# Antibody variants against a bulb-type lectin domain

The binder, an antibody Fv, covers a patch of strands and loops on a bulb-type lectin domain-containing protein from Percomorphaceae. This surface mixes aromatic and aliphatic side chains with charged groups and accessible backbone. None of these antibodies has been made or assayed, so all structures and effects on binding are predictions.

Target sequence: MSKNSISTNQELRKGESLVSVNGNFKAILQEDGNFVVYKWSPIWATATNGKNPARLLLQSDSNLVLYTQDDKPVWSSGTAINADIRTMRLTLTNDGRLVVTRNGAQIWSS

Starting design: VH: EVQLVQSGAEVKKPGESLKISCKGSGYTFTDYLIGWVRQMPGKGLEWMGIIDLDNSATRYSPSFQGQVTISADKSITTAYLQWSSLKASDTAMYYCARTSWEHIDRFPYWGQGTLVTVSS VL: DIVMTQTPLSSPVTLGQPASISCRSSQSLVDAVGNQVLSWLQQRPGQPPRLLIYKASTRDSGVPDRFSGSGAGTDFTLKISRVEAEDVGVYYCMQSLELPPTFGGGTKVEIK

Predicted complex (target, then binder):
């Protein structure tokens, strides 16, 4: 079953993806290390190809971070706060945006 | 060696159903997409639609939405193009081609084509 | 739909001489990662299409280096530096920026 979101402390690994509910968009953590949203051709990306990330993690501090295997960050949403939040969600929406919510309120989008 | 092998030519009458096939071999079938392209006699190329073999999701060009069905059977690495009721205007050559999300504009492998002739 | 306008419709060429095919899109073909999402296909008589160039200028594996692609935005060119007999056929440009992918009308290359 395709999923359109991940929640607090979940991650995507290389080759894993999100698919919007309407099926029109796919977000892929690619083997080349880029995280890319596709409608047909790419419509948004982290531009991390060649930086060798292993996982995309939605953290309880509200930050969305791409890490290497040895936990070096190579990209983030820049939304970290000094708090332990259990209500985070990253969603690929039906209009092709990645959206991070904290307790249902949007704090970041692609 | 990567190959896409299509089913043989078809001669049909209007109103008949038809399902033609494209069998992939020499690669991991579910890592790619299969697209279908129509070429009417003496005309250029037209994309009909594509299937993502990771999740079987289909996307159709607007003029073909509701006119054909694209599907796949992963167990025999085969994609299908299907009509429930053929029209004379469906007379054409039909090709399948393989692509990937990372290189959505790259189609290095094509089937040999299936000629469909629909006449009363 | 993105309209692809291809010129010339026909290109009769003397063996060993260059050929140049132009393709213009109704809008820019640059995607979010900076690639020009434009391909060139060759269709020899009686054969399926064959990929020559993708991302405007990248030759696919096994394509002879006499084929080159160039251009950006809305204007693209396929060049054949020295036309050979096996190059006879119809050449298509194709955009893959948006659904549906769309093709130019084709350019027939033939030996005169």
């Amino acid at each position: 079953m395709s999923k359109n979101s991940i929640s607090t402390n979940q991650e995507l690994r290389k080759g894993e993806s999100l698919v919007s509910v309407n099926g029109n968009f796919k977000a892929i953590l690619q083997e080349d290390g880029n995280f890319v949203v596709y409608k047909w051709s790419p419509i948004w990306a982290t531009a991390t190809n060649g930086k060798n990330p292993a996982r995309l993690l939605l953290q309880s501090d509200s930050n969305l971070v791409l890490y290497t295997q040895d936990d070096k960050p190579v990209w983030s949403s820049g939304t970290a706060i000094n708090a332990d939040i259990r209500t985070m969600r990253l969603t690929l929406t039906n209009d092709g945006r990645l959206v991070v919510t904290r307790n249902g309120a949007q704090i970041w989008s692609s | 060696e990567v190959q896409l092998v299509q089913s043989g030519a078809e001669v049909k009458k209007p109103g008949e159903s038809l399902k033609i096939s494209c069998k992939g071999s020499g690669y991991t079938f579910t890592d790619y997409l299969i697209g279908w392209v129509r070429q009417m006699p003496g005309k250029g190329l037209e994309w009909m639609g594509i299937i993502d073999l990771d999740n079987s999701a289909t996307r159709y060009s607007p003029s073909f939405q509701g006119q054909v069905t694209i599907s796949a059977d992963k167990s025999i690495t085969t994609a299908y193009l299907q009509w429930s009721s053929l029209k004379a205007s469906d007379t054409a050559m039909y090709y399948c081609a393989r692509t990937s999300w990372e290189h959505i504009d790259r189609f290095p492998y094509w089937g040999q084509g299936t000629l469909v002739t629909v006449s009363s | 739909d993105i309209v692809m306008t291809q010129t010339p419709l026909s290109s009769p060429v003397t063996l060993g001489q260059p050929a140049s095919i132009s393709c213009r899109s109704s809008q820019s073909l640059v995607d979010a990662v900076g690639n020009q999402v434009l391909s060139w296909l060759q269709q020899r008589p009686g054969q399926p299409p064959r990929l020559l160039i993708y991302k405007a200028s990248t030759r696919d594996s096994g394509v002879p280096d006499r084929f080159s692609g160039s251009g950006a935005g809305t204007d693209f060119t396929l060049k054949i530096s020295r036309v050979e007999a096996e190059d006879v056929g119809v050449y298509y440009c194709m955009q893959s920026l948006e659904l549906p992918p769309t093709f130019g009308g084709g350019t027939k290359v033939e030996i005169k």

Binder residues are marked HC (heavy chain) or LC (light chain), and numbering runs sequentially along each chain instead of following an antibody scheme. Each round mutates the working design, the best variant up to that point, and is compared with it.

## The light chain near target W40 and P42

Round 1 introduces LC E98W in CDR-L3, where the glutamate only grazes target W40. The variant is predicted to bind far worse and is set aside. It has no reliably modelled bound position, so its contacts are unknown. A bulky indole may not fit here, or the loop may depend on the lost charge.

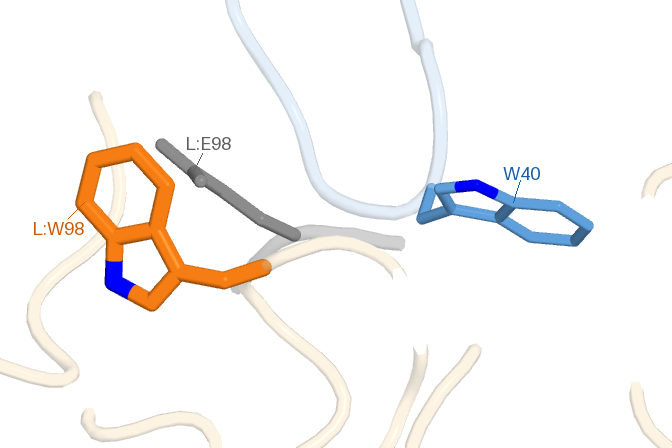
LC E98W beside target W40, with the old side chain in gray, the new one in orange and target residues in blue. Throughout, dashed lines are the polar contacts of just the one model drawn; only those that persist from model to model count as bonds in the text.

Round 2 replaces the same glutamate, at the margin of target W40, through LC E98I. This too is predicted to diminish binding greatly, and the complex is again uncertain. Since hydrophobic residues of quite different shapes both fare badly, loss of charge or polarity is a likelier cause than bulk alone. The glutamate's slight target contact does not explain the effect.

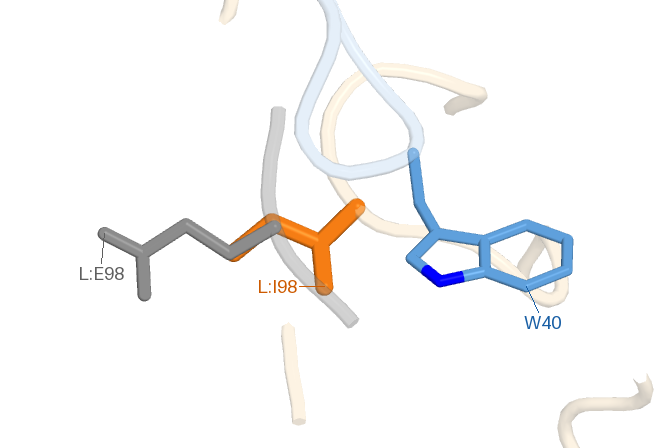
LC E98I beside target W40.

Round 3 makes LC V33L in CDR-L1, where the valine rests against target P42. The mutation is predicted to boost binding and enters the working design. Leucine keeps the same partner, so the contacts show no obvious gain, but its longer side chain may fit more closely over the nonpolar proline ring.

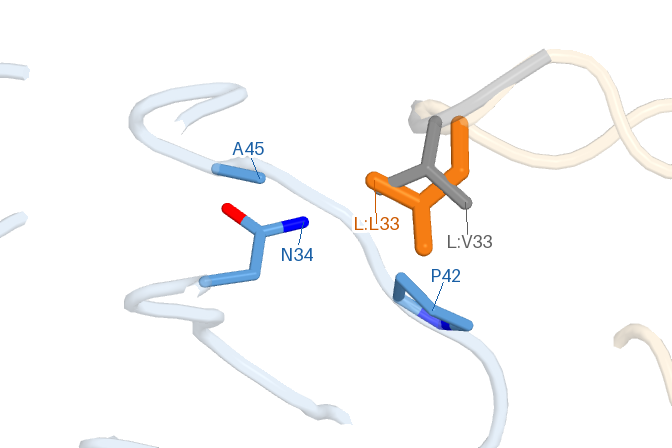
LC V33L with target N34, P42 and A45.

## Contacts around the target's K39–P42 loop

Round 4 combines HC D54S + HC R59G + LC S96I. In CDR-H2, HC D54 forms a salt bridge with target K26, while HC R59 lies against target N24 and hydrogen-bonds to the target backbone at G23, N24 and K39. In CDR-L3, LC S96 has a backbone hydrogen bond with target W40. The combination is predicted to bind much worse and is dropped. No dependable complex emerges. Removing the charged CDR-H2 side chains plausibly costs their polar interactions, although the loss cannot be assigned to any one mutation.

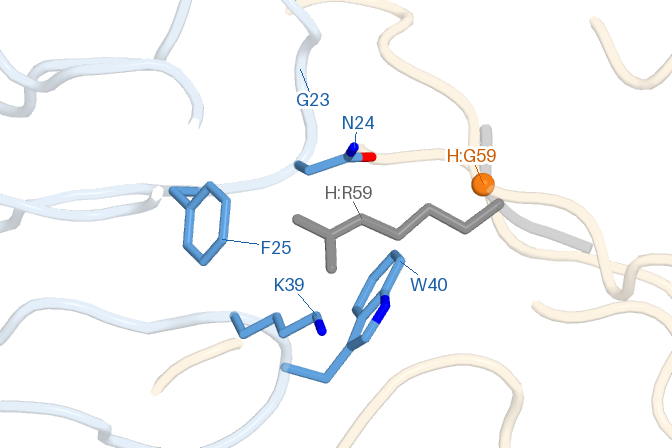
HC R59G with target G23, N24, F25, K39 and W40.

Round 5 introduces LC D31W in CDR-L1, where the aspartate sits against target P42. The change is predicted to diminish binding sharply, leaving the working design as it is. The antibody cannot be placed on the target with confidence. Tryptophan can stack well on proline, but there may be too little room for it here.

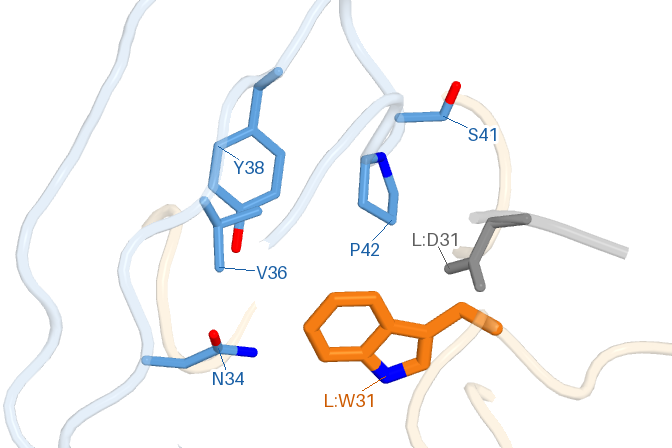
LC D31W with target N34, V36, Y38, S41 and P42.

Round 6 combines HC L33D + LC S96D + LC L97V. HC L33, in CDR-H1, brushes target W40, and LC S96 and LC L97 make backbone hydrogen bonds with target W40 and S41, respectively. This variant is predicted to bind far worse and is not kept. Its bound arrangement is unresolved. Burying carboxylates beside the target's tryptophan could be costly, and a β-branched valine might disturb CDR-L3, but these effects are not separated.

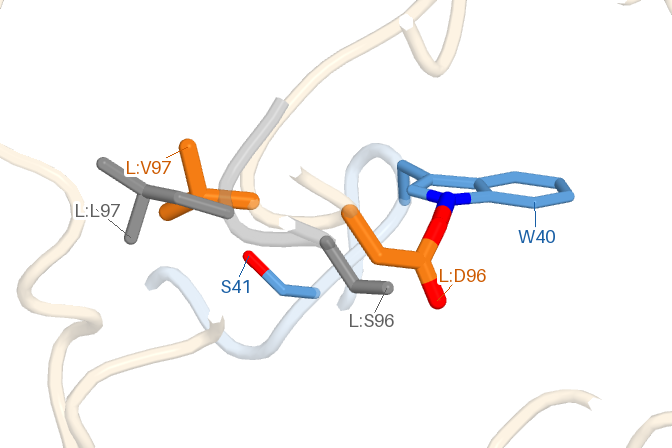
LC S96D + LC L97V with target W40 and S41.

Round 7 combines HC A57I + LC A32I + LC S96T. HC A57, in CDR-H2, has no persistent target contact. LC A32, in CDR-L1, touches target I43 and shares a main-chain hydrogen bond with target P42, and LC S96 has its backbone bond with target W40. Together the mutations are predicted to boost binding greatly, and all three join LC V33L in the working design.

HC I57 now reaches target G23, LC I32 lies across target P42, I43 and W44, and LC T96 preserves the bond with target W40. In CDR-H3, HC E102 gains a hydrogen bond to the backbone of target E31, and HC I104 trades contact with target S41 for Y38. LC D31 no longer touches target P42. The isoleucines probably help by covering surface beyond the reach of alanine, though no mutation can be credited individually.

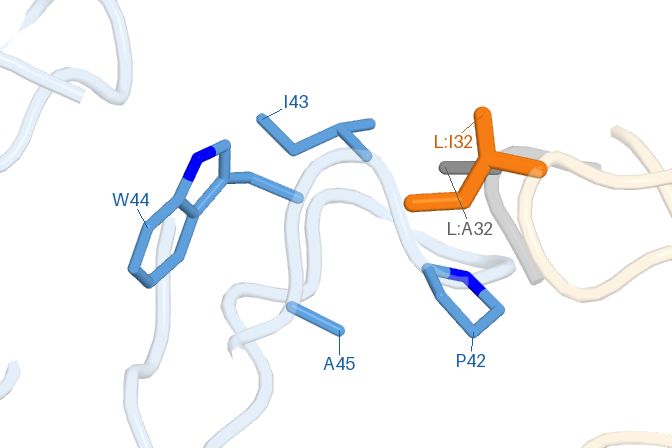
LC A32I with target P42, I43, W44 and A45.

## CDR-H2 and target K26

Round 8 makes HC D54E, lengthening an acidic side chain that forms a salt bridge with target K26. The variant is predicted to bind much worse, so aspartate stays. Glutamate still makes the salt bridge, while HC E102 loses its hydrogen bond to the backbone of target E31. These contacts hardly account for so large an effect, though the extra methylene may force a less favorable geometry.

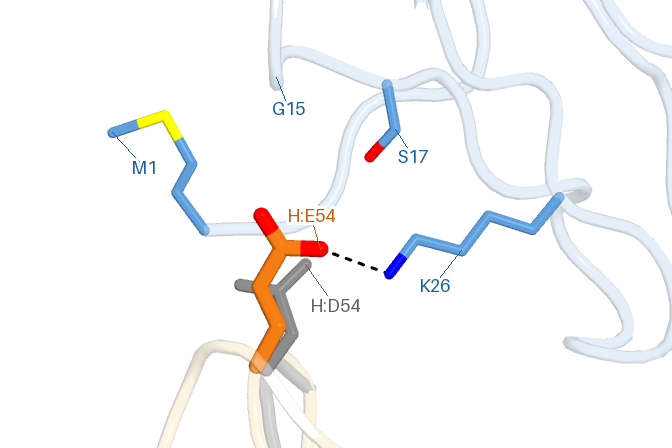
HC D54E with target M1, G15, S17 and K26.

Round 9 exchanges the same partner of target K26 for an aromatic residue, HC D54Y. This is also predicted to diminish binding greatly and is discarded. Tyrosine forms no salt bridge and only skims target M1, S2 and K26. Taken with round 8, the result suggests that the position needs both a negative charge and a short side chain.

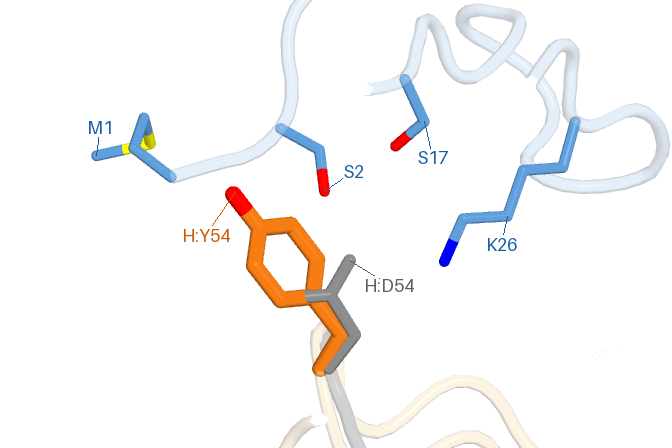
HC D54Y with target M1, S2, S17 and K26.

## The CDR3 loops and the adjoining CDR-H2

Round 10 combines HC I57V + HC I104P + LC P101L. HC I57 contacts target G23, HC I104 lies against target Y38 and W40, and LC P101 in CDR-L3 also meets target W40. The variant is predicted to bind about as well as the working design and does not replace it.

HC V57 scarcely reaches target G23, HC P104 retains target W40 but loses Y38, and LC L101 stays against target W40. Elsewhere, LC D31 regains target P42 and LC L33 picks up target V36, whereas HC R59 loses its packing and hydrogen bond with target N24. Gains and losses may be cancelling.

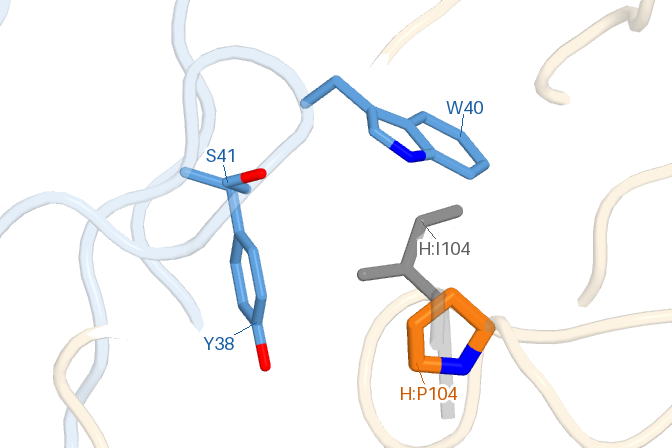
HC I104P with target Y38, W40 and S41.

Round 11 introduces HC E102Y in CDR-H3. The glutamate rests on target Q30 and hydrogen-bonds to the backbone of target E31 and D32, close to the negative charge of the latter. The mutant is predicted to bind worse and is not retained. Tyrosine lies against target Q30 and D32 without those hydrogen bonds, which suggests that they are worth more than relief from charge repulsion.

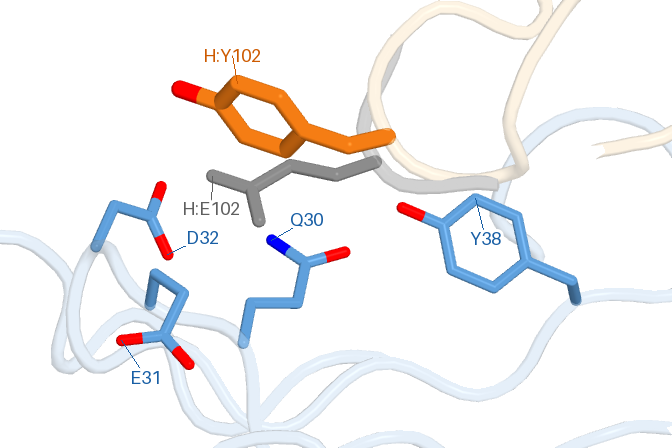
HC E102Y with target Q30, E31, D32 and Y38.

Round 12 combines HC D52E + HC R59Y + HC E102Y. HC D52, in CDR-H2, forms a salt bridge with target K26. HC R59 bonds to the backbone of target N24 and K39, and HC E102 to that of target E31 and D32. The set is predicted to diminish binding severely and is dropped. It yields no trustworthy bound structure. Because the loss exceeds that from HC E102Y alone, one or both CDR-H2 mutations probably add to it by disrupting polar contacts.

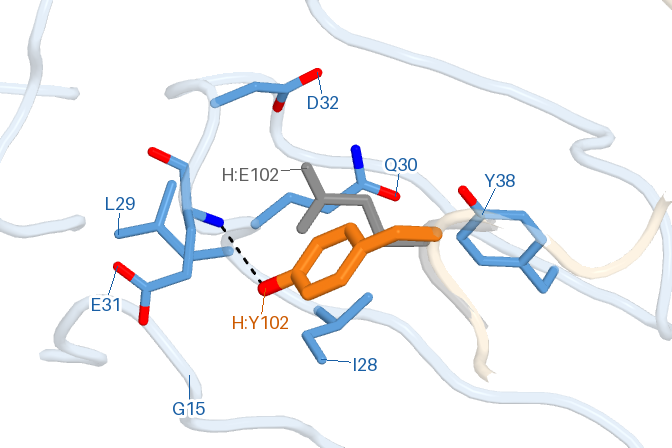
HC E102Y with target residues including I28, Q30, E31, D32 and Y38.

Round 13 makes LC P101L alone, replacing the proline that meets target W40. This variant is predicted to bind better and becomes the working design. Leucine keeps that contact, HC E102 now also rests on target E31, and LC T96 adds a backbone hydrogen bond with target S41. Leucine may fit the indole better, or removing proline's backbone constraint may let CDR-L3 settle against the target.

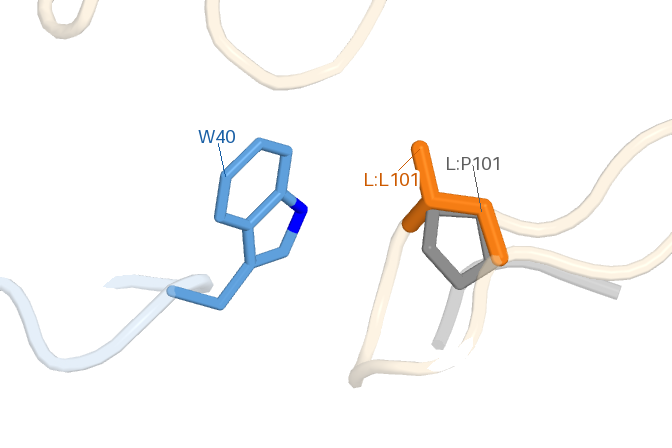
LC P101L beside target W40.

Round 14 makes HC I57V alone, shortening the side chain that contacts target G23. Predicted binding is essentially unchanged, and isoleucine is kept. Valine makes only glancing contact with target G23, so close packing there seems to matter little. This variant differs from that of round 10 only at HC position 104, which suggests that HC I104P offsets the benefit of LC P101L in that round.

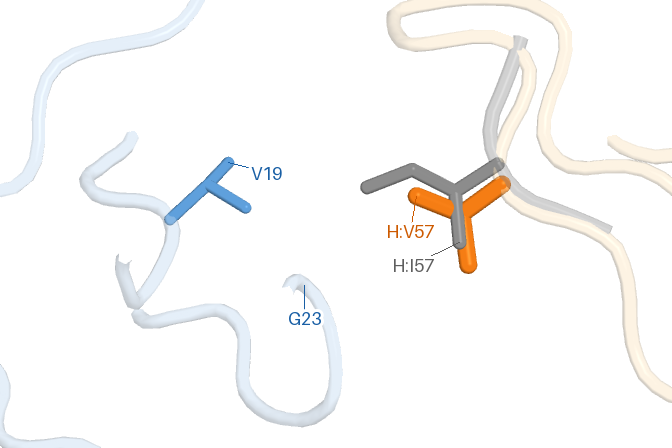
HC I57V with target V19 and G23.

## The interface as a whole

The best design in the series comes from round 13 and carries HC A57I + LC A32I + LC V33L + LC S96T + LC P101L. It is predicted to bind far better than the starting design, and its interface is modelled with confidence.

Final design: VH: EVQLVQSGAEVKKPGESLKISCKGSGYTFTDYLIGWVRQMPGKGLEWMGIIDLDNSITRYSPSFQGQVTISADKSITTAYLQWSSLKASDTAMYYCARTSWEHIDRFPYWGQGTLVTVSS VL: DIVMTQTPLSSPVTLGQPASISCRSSQSLVDILGNQVLSWLQQRPGQPPRLLIYKASTRDSGVPDRFSGSGAGTDFTLKISRVEAEDVGVYYCMQTLELPLTFGGGTKVEIK

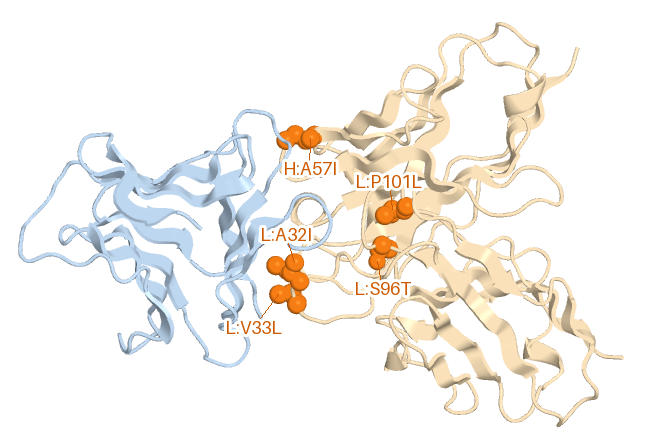
The final complex, with the target in pale blue, the binder in pale orange and side chains that differ from the start as orange spheres.

The predictions favor a nonpolar enclosure for target W40, supplied by HC L33, HC I50, HC W101, HC I104, LC L99 and LC L101. HC W101 also spans target K26, I28 and Y38. Beside this core, they favor larger aliphatic residues at LC 32 and LC 33 over the target's P42–W44 stretch, with LC T96 and LC L97 maintaining backbone hydrogen bonds. Only the leucines at LC 33 and LC 101 show a predicted benefit in isolation, and HC 57 accepts isoleucine or valine.

The favored polar contacts are aspartates at HC 52 and HC 54 facing target K26, with arginine at HC 59 and glutamate at HC 102 bonding to target backbone. The predictions argue against longer side chains at HC 54, tyrosine at HC 102, tryptophan at LC 31 and hydrophobic replacements for LC E98. Less directly, they also disfavor proline at HC 104 and new acidic residues beside target W40.